Engineer: What surface does the binder cover?

Analyst: A mostly helical patch of a DUF86 domain-containing protein from Bacillota, where leucines and a methionine lie among lysines and other polar residues. Every structure here is a computer model, and every binding outcome is predicted, not measured.

Engineer: The target sequence is: MVDKEVVQHKIGIIEDNLAKLETLAELTPENFLDKFYYIESAKHLLQVSIEAMLDIAHHIIARERFRTPKTYAEAFLILTEQEILPQKKGLAFLQMAKFRNRVVHLYHDVDDKEVYLILKMNLDDFREFVRAVVKTFL

The starting minibinder, with two helices and 65 residues, is: SRRERKRELIELWYELMREGIIEWYEEEREDREDEDEDELEAVREQFRRFMEDLRESYEEKLAAV

The two are predicted to dock like this:
Amino acid sequence: MVDKEVVQHKIGIIEDNLAKLETLAELTPENFLDKFYYIESAKHLLQVSIEAMLDIAHHIIARERFRTPKTYAEAFLILTEQEILPQKKGLAFLQMAKFRNRVVHLYHDVDDKEVYLILKMNLDDFREFVRAVVKTFL
Amino acid sequence: SRRERKRELIELWYELMREGIIEWYEEEREDREDEDEDELEAVREQFRRFMEDLRESYEEKLAAV
């Protein structure tokens, strides 16, 4: 049985961070890329939010007794297999997990241009994950 | 212009997503090098699905510009 309090806590983290990420997304490319603290804040907020989504996904997988993920990132693909996440969104979530892995393991090799693109193109994917989890388990 | 800048962001996003799919595909094939052909075909089918989903999303984003 999915623990609703654990899931709700992690959703709160995602939503708080997303509000801050939306503020950063209002910056022009020139202003965002000119200040290391904008870039590093975005990287951190994205990392923590993606980790919270992966933690929710792994929690669901364990409590629902779905197949065991081979990798940390595979949790998202399992949720698309179970139709908890839309199939067409599996790509976006896989890319988020790969981005998080690069931030954690290859910190100095993360492309600032990619960070800015995520702010402009992908923030709604976080909200869609939250809505899908709320719809199914809360 | 604003429309030109948005198209440029969509093009860059598309290329980053496409590179990510190819990278995932290469890793999945490498991990399954010793597995049977049915497992490899499942990976190829997922790759085709990712590429189609990307194409559809790209076209939707351009149409909204």
């Amino acid at each position: 049985m999915v623990d609703k309090e654990v899931v709700q806590h992690k959703i709160g983290i995602i939503e708080d961070n997303l509000a801050k990420l939306e503020t950063l997304a209002e910056l022009t490319p020139e202003n965002f890329l000119d200040k290391f603290y904008y870039i590093e804040s975005a990287k951190h907020l994205l990392q923590v939010s993606i980790e919270a989504m992966l933690d929710i996904a792994h929690h669901i997988i364990a409590r629902e007794r779905f197949r065991t993920p081979k990798t940390y990132a595979e949790a998202f693909l399992i949720l698309t297999e179970q139709e908890i996440l839309p199939q067409k969104k599996g790509l976006a979530f896989l890319q988020m997990a790969k981005f998080r892995n690069r931030v954690v393991h290859l910190y100095h090799d993360v492309d600032d241009k990619e960070v800015y693109l995520i702010l402009k193109m992908n923030l709604d994917d976080f909200r869609e994950f939250v809505r899908a989890v709320v719809k199914t388990f809360l | 212009s604003r429309r030109e800048r948005k198209r440029e962001l969509i093009e860059l996003w598309y290329e980053l997503m496409r590179e990510g799919i190819i990278e995932w595909y290469e890793e999945e094939r490498e991990d399954r090098e010793d597995e049977d052909e049915d497992e490899l075909e499942a990976v190829r089918e997922q790759f085709r699905r990712f590429m189609e989903d990307l194409r559809e999303s790209y076209e939707e984003k351009l149409a909204a510009v």

So positions above 65 belong to the target. What comes of giving the binder lysine in place of Ile10, leucine in place of Ile21 and glutamate in place of Leu54?

Analyst: Predicted affinity falls, with no reliable placement of the binder. In the first helix, Ile10 grazes target Met121 and Ile21 meets Leu91, as does Leu54 from the second. A charge beside that leucine may be costly, but the mutations aren't separated.

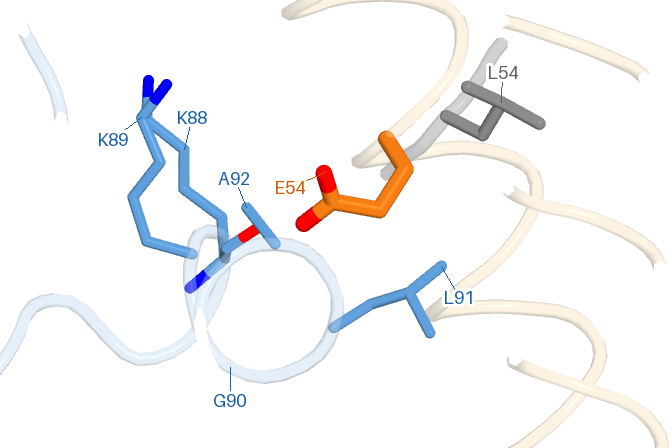
Glutamate in place of Leu54 near target Leu91, with the old side chain gray, the new orange and target residues blue. The close-ups each come from a single predicted structure, whose polar contacts are dashed; the text goes by what most predictions agree on, which may be fewer bonds.

Engineer: And tryptophan in place of Leu12, with methionine in place of Phe50?

Analyst: That is expected to hurt. Leu12 rests on target Leu117, while Phe50, in the second helix, spans Leu77, Leu91 and Leu94. The new shapes may fit poorly, though their contacts are uncertain.

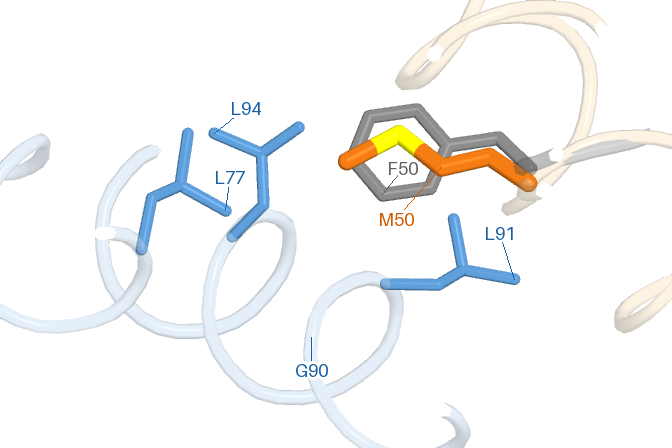
Methionine in place of Phe50, near target Leu77, Leu91 and Leu94.

Engineer: Phenylalanine in place of Leu9, with isoleucine in place of Phe50?

Analyst: This candidate ranks worse and has no dependable pose. Leu9 normally touches target Leu117, and Phe50 the leucine cluster, so staying hydrophobic is apparently not enough.

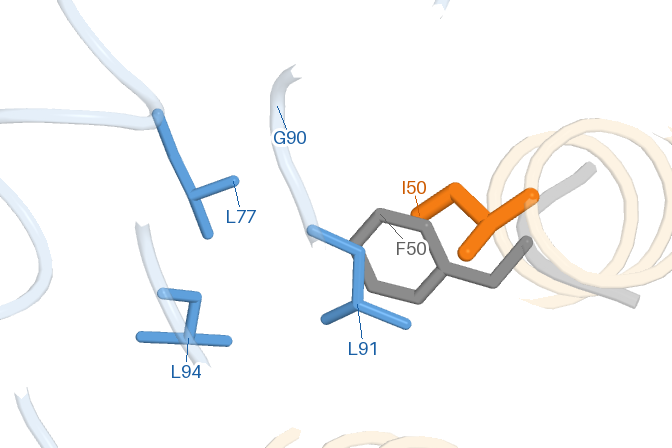
Isoleucine in place of Phe50, near target Leu77, Leu91 and Leu94.

Engineer: What about phenylalanine in place of Trp24 and serine in place of Asp53?

Analyst: Predicted affinity is lower. Trp24 lies against target Leu94, and Asp53 against Lys88. Smaller side chains might cover less surface, but the model is too uncertain to tell.

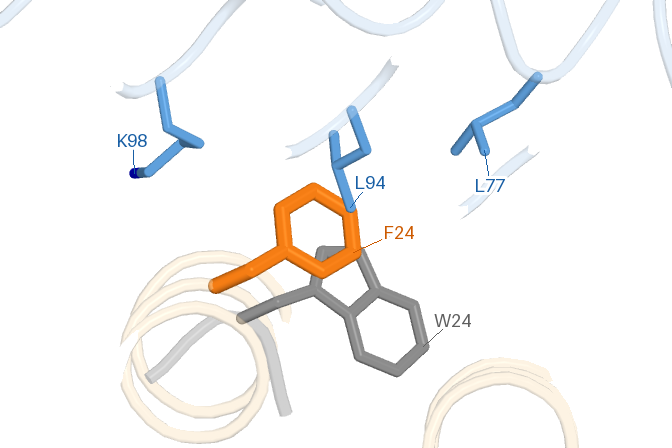
Phenylalanine in place of Trp24, near target Leu94 and Lys98.

Engineer: Phenylalanine in place of Trp13, tryptophan in place of Arg32 and glutamine in place of Asp53?

Analyst: They are predicted to destabilize the complex, leaving its geometry unclear. Removing Arg32 should ease repulsion from target Lys70, but the contacts of Trp13 with Leu117 and Met121, and Asp53 with Lys88, may suffer.

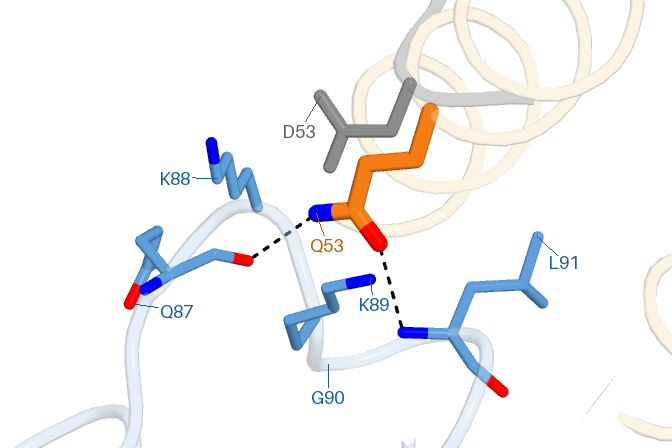
Glutamine in place of Asp53, near target Gln87 and Lys88.

Engineer: Glutamate in place of Leu12, with alanine in place of Asp31?

Analyst: Predicted affinity rises, making this the parent sequence, on which further candidates build. Glu12 keeps the contact with target Leu117 and adds a salt bridge to Lys113. Position 31 has no steady contact either way, though it could still contribute.

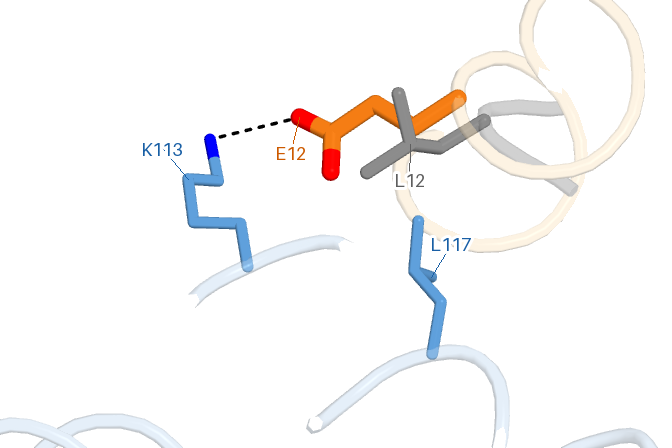
Glutamate in place of Leu12, near target Lys113 and Leu117.

Engineer: Lysine in place of Leu9, leucine in place of Glu12 and leucine in place of Glu35?

Analyst: That ranks worse, and the binder can't be placed confidently. It removes the salt-bridging glutamate and puts a charge where Leu9 meets target Tyr116 and Leu117; either could matter. Glu35, in the loop, has no regular partner.

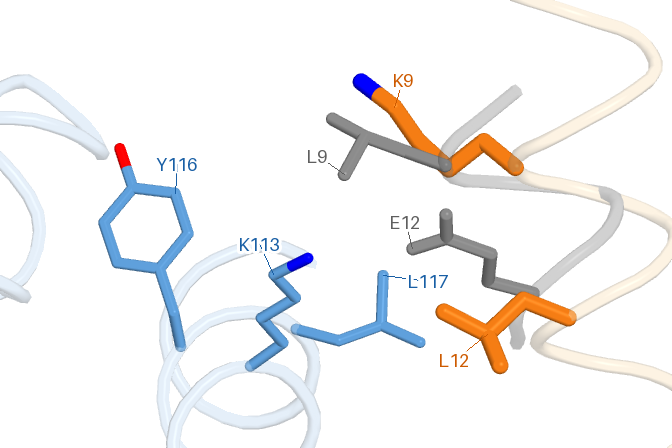
Leucine in place of Glu12 and lysine in place of Leu9, near target Lys113, Tyr116 and Leu117.

Engineer: What does leucine in place of Ile21 do alone?

Analyst: Predicted affinity is about the same, so the parent sequence stays. Both isomers touch target Leu91. Elsewhere, Trp13 gains a hydrogen bond to Asn122, while Met17 loses contact with Leu91, and Lys61 with Met121.

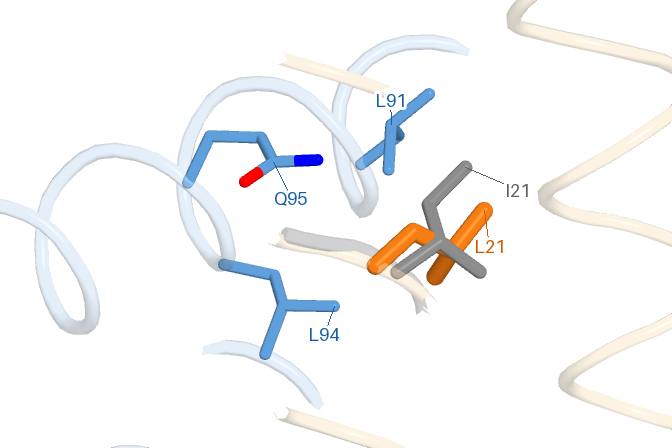
Leucine in place of Ile21, near target Leu91, Leu94 and Gln95.

Engineer: And arginine in place of Lys61?

Analyst: It ranks about level and isn't kept. Either long, positive side chain lies against target Met121.

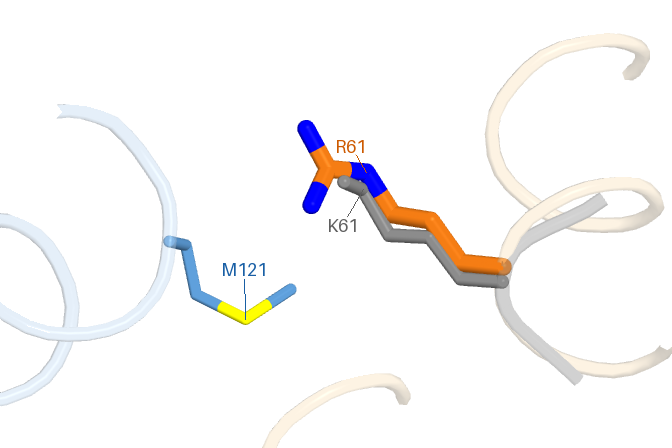
Arginine in place of Lys61, near target Met121.

Engineer: Tyrosine in place of Leu16?

Analyst: This is predicted to stabilize the complex and joins the parent sequence. Leu16, midway along the first helix, touches target Glu114. Tyrosine also reaches Leu117 and Ile118, hydrogen-bonds to Glu114 and bonds through its backbone to Gln95. A ring with a polar tip seems to suit this mixed surface. Leu9 and Trp13 also gain packing, although the Glu12 salt bridge disappears.

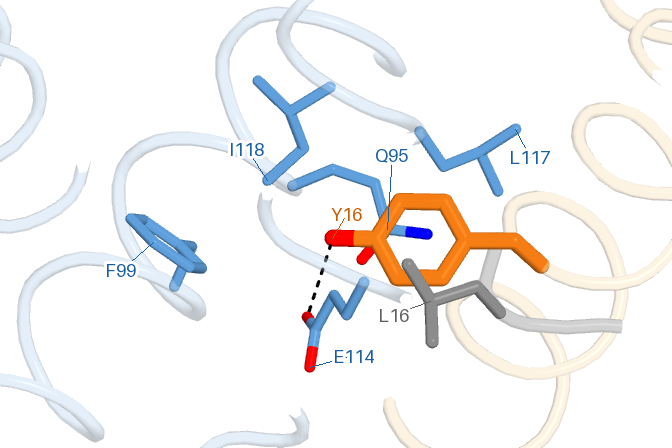
Tyrosine in place of Leu16, near target Gln95, Glu114, Leu117 and Ile118.

Engineer: Aspartate in place of Arg49, with tyrosine in place of Leu54?

Analyst: Predicted affinity falls sharply, and no trustworthy pose emerges. Tyrosine may crowd target Leu91, where Leu54 sits. Arg49 only brushes Gln87, but reversing its charge could matter too.

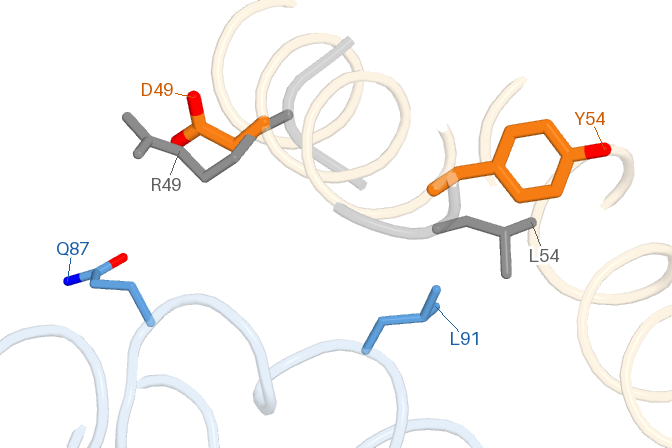
Tyrosine in place of Leu54 and aspartate in place of Arg49, overlaid on the earlier pose near target Gln87 and Leu91.

Engineer: Histidine in place of Tyr16, with aspartate in place of Glu27?

Analyst: The pair is expected to hurt. Histidine still touches target Glu114 and Leu117 but loses Ile118 and the hydrogen bonds. Aspartate, probably too short, loses Glu27's salt bridge to target Lys98.

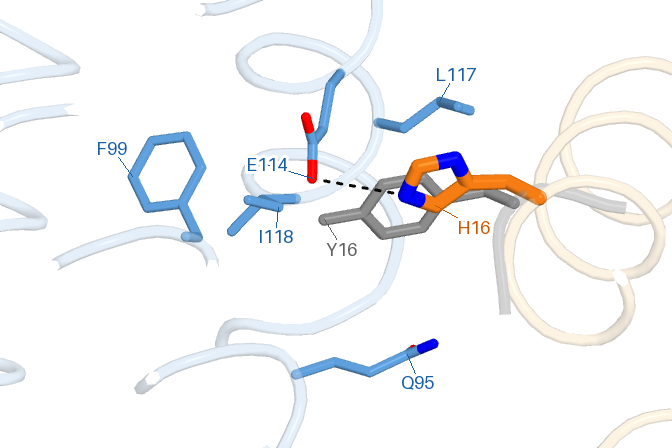
Histidine in place of Tyr16, near target Gln95, Glu114 and Leu117.

Engineer: Leucine in place of Ile21, glutamate in place of Asp38 and glycine in place of Asp53?

Analyst: This candidate ranks better and becomes the parent sequence. The contacts don't explain why: position 21 still meets target Leu91, 38 has no steady partner, 53 still skims Lys88, and Phe50 loses Leu77.

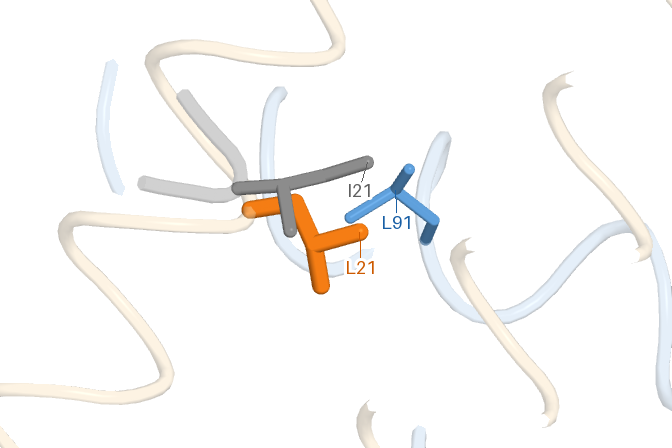
Leucine in place of Ile21, near target Leu91.

Engineer: Methionine in place of Tyr16, with leucine in place of Phe50?

Analyst: Predicted affinity is far lower. Methionine keeps the packing but loses the hydrogen bonds to target Gln95 and Glu114. Leu50 retains Gly90 and Leu91 but misses Leu94. Trp13 trades its Leu117 contact for a bond to Asn122, and Glu12 regains its salt bridge. Neither mutation can be blamed alone.

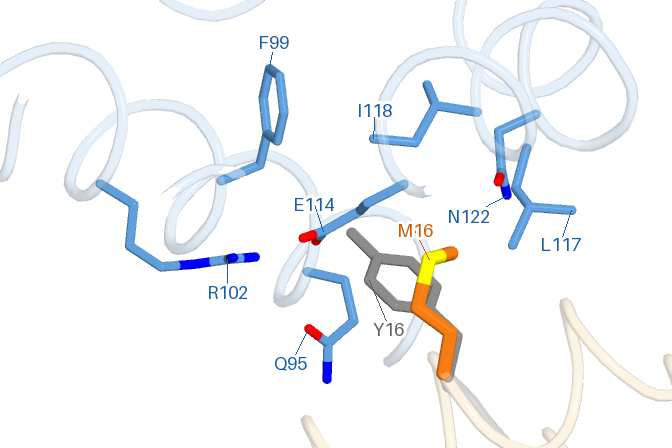
Methionine in place of Tyr16, near target Gln95, Glu114 and Leu117.

Engineer: Leucine in place of Phe50, with valine in place of Ser57?

Analyst: Predicted affinity rises greatly, and both enter the parent sequence. Leu50 again misses target Leu94, but Val57 packs against Lys88 and Lys89, where serine has no lasting contact. Valine plausibly suits the lysines' hydrocarbon stems, though its effect isn't isolated. Trp13 also gains a hydrogen bond to Asn122, and Lys61 to the backbone of Met121.

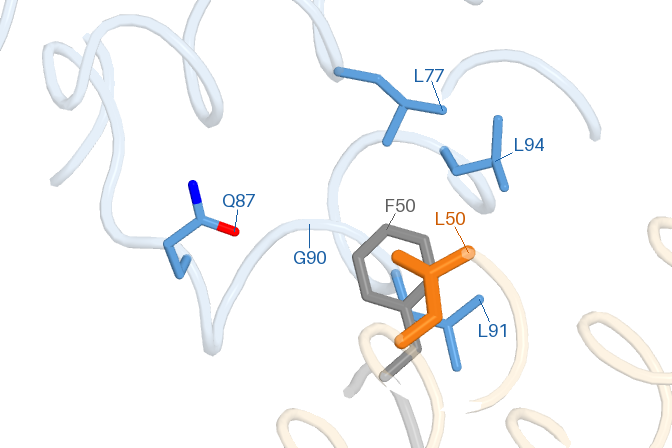
Leucine in place of Phe50, near target Gly90, Leu91 and Leu94.

Engineer: Methionine in place of Tyr16, glutamate in place of Arg48 and arginine in place of Lys61?

Analyst: They are predicted to destabilize the complex severely. Position 48 has no steady partner, and Arg61 preserves lysine's contacts. Position 16 again loses its hydrogen bonds, a likely contributor, but Trp13 also slips off target Leu117, and Glu56 and Val57 off Lys88.

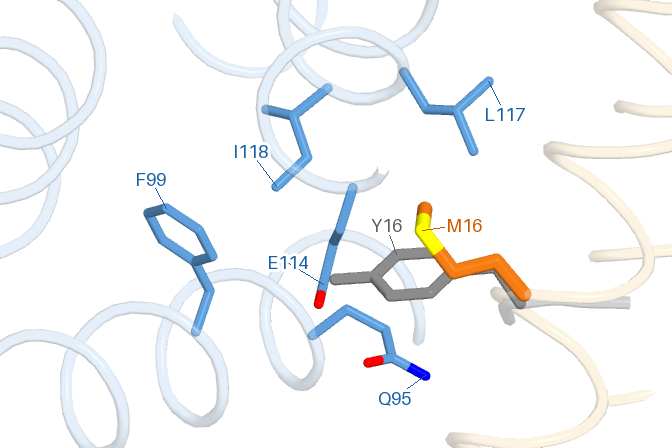
Methionine in place of Tyr16, near target Gln95, Glu114 and Ile118.

Engineer: Leucine in place of Arg29, with alanine in place of both Glu30 and Glu41?

Analyst: Predicted affinity hardly moves, and the parent sequence stands. None of these positions consistently touches the target, before or after.

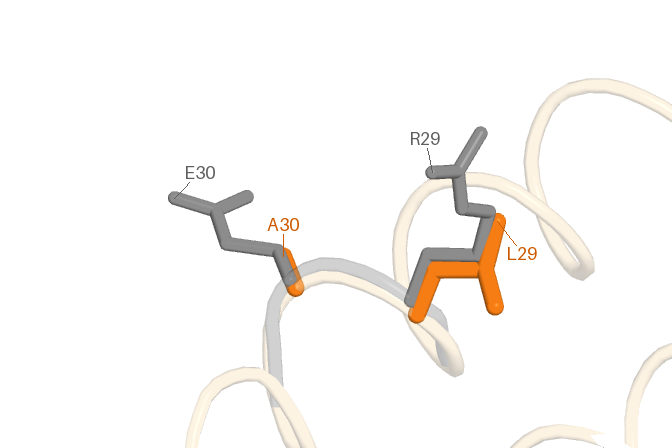
Leucine in place of Arg29 and alanine in place of Glu30, with no target residue close enough to draw.

Engineer: And leucine in place of Arg49?

Analyst: It ranks far worse. Both side chains merely graze target Gln87, so the contacts leave this unexplained.

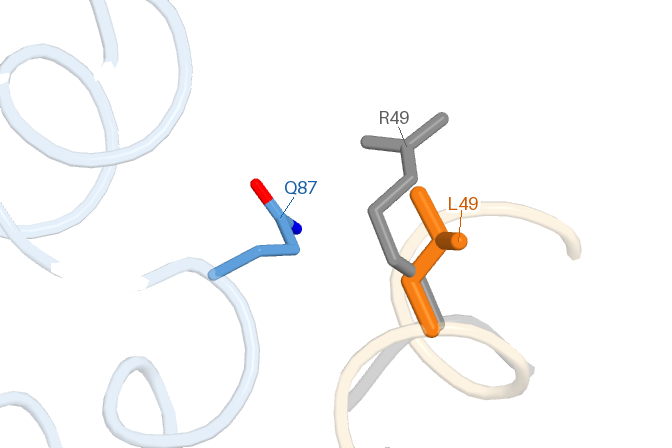
Leucine in place of Arg49, near target Gln87.

Engineer: Which candidate is best overall?

Analyst: The one carrying Glu12, Tyr16, Leu21, Ala31, Glu38, Leu50, Gly53 and Val57. Its interface is confidently modelled, and its predicted affinity is far higher than the starting design's. Its sequence is: SRRERKRELIEEWYEYMREGLIEWYEEEREAREDEDEEELEAVREQFRRLMEGLREVYEEKLAAV

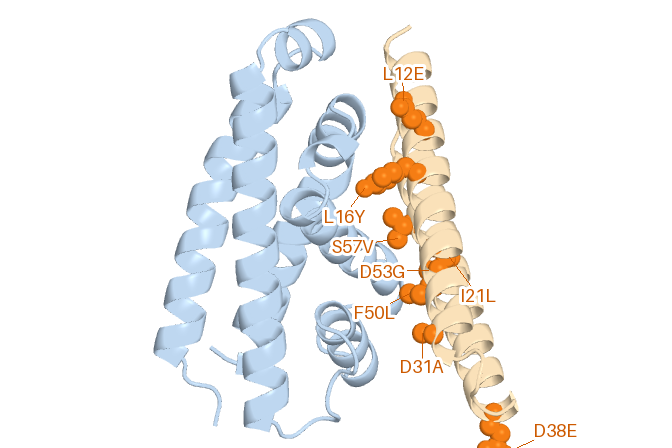
The whole final complex, with the target pale blue, the binder pale orange and side chains that differ from the start as orange spheres.

Engineer: What does this target want from a binder?

Analyst: The predictions favor hydrophobic packing edged with polar bonds. Binder Leu9, Ile10 and Trp13 cover the patch around target Leu117 and Met121, while Met17, Leu21, Leu50 and Leu54 surround Leu91, and Trp24 covers Leu94. Tyrosine at 16, which both packs and hydrogen-bonds, has the clearest individual support. The best candidate also sets Val57 against target Lys88 and Lys89, pairs Glu27 with Lys98 and Glu60 with Lys88, and bonds Lys61 to the Met121 backbone.

They also favor keeping Arg49, for unclear reasons. On the weaker evidence of combined mutations, they disfavor charged or aromatic residues at 9 and 54, histidine or methionine at 16, smaller rings at 13 and 24, and a shorter acid at 27.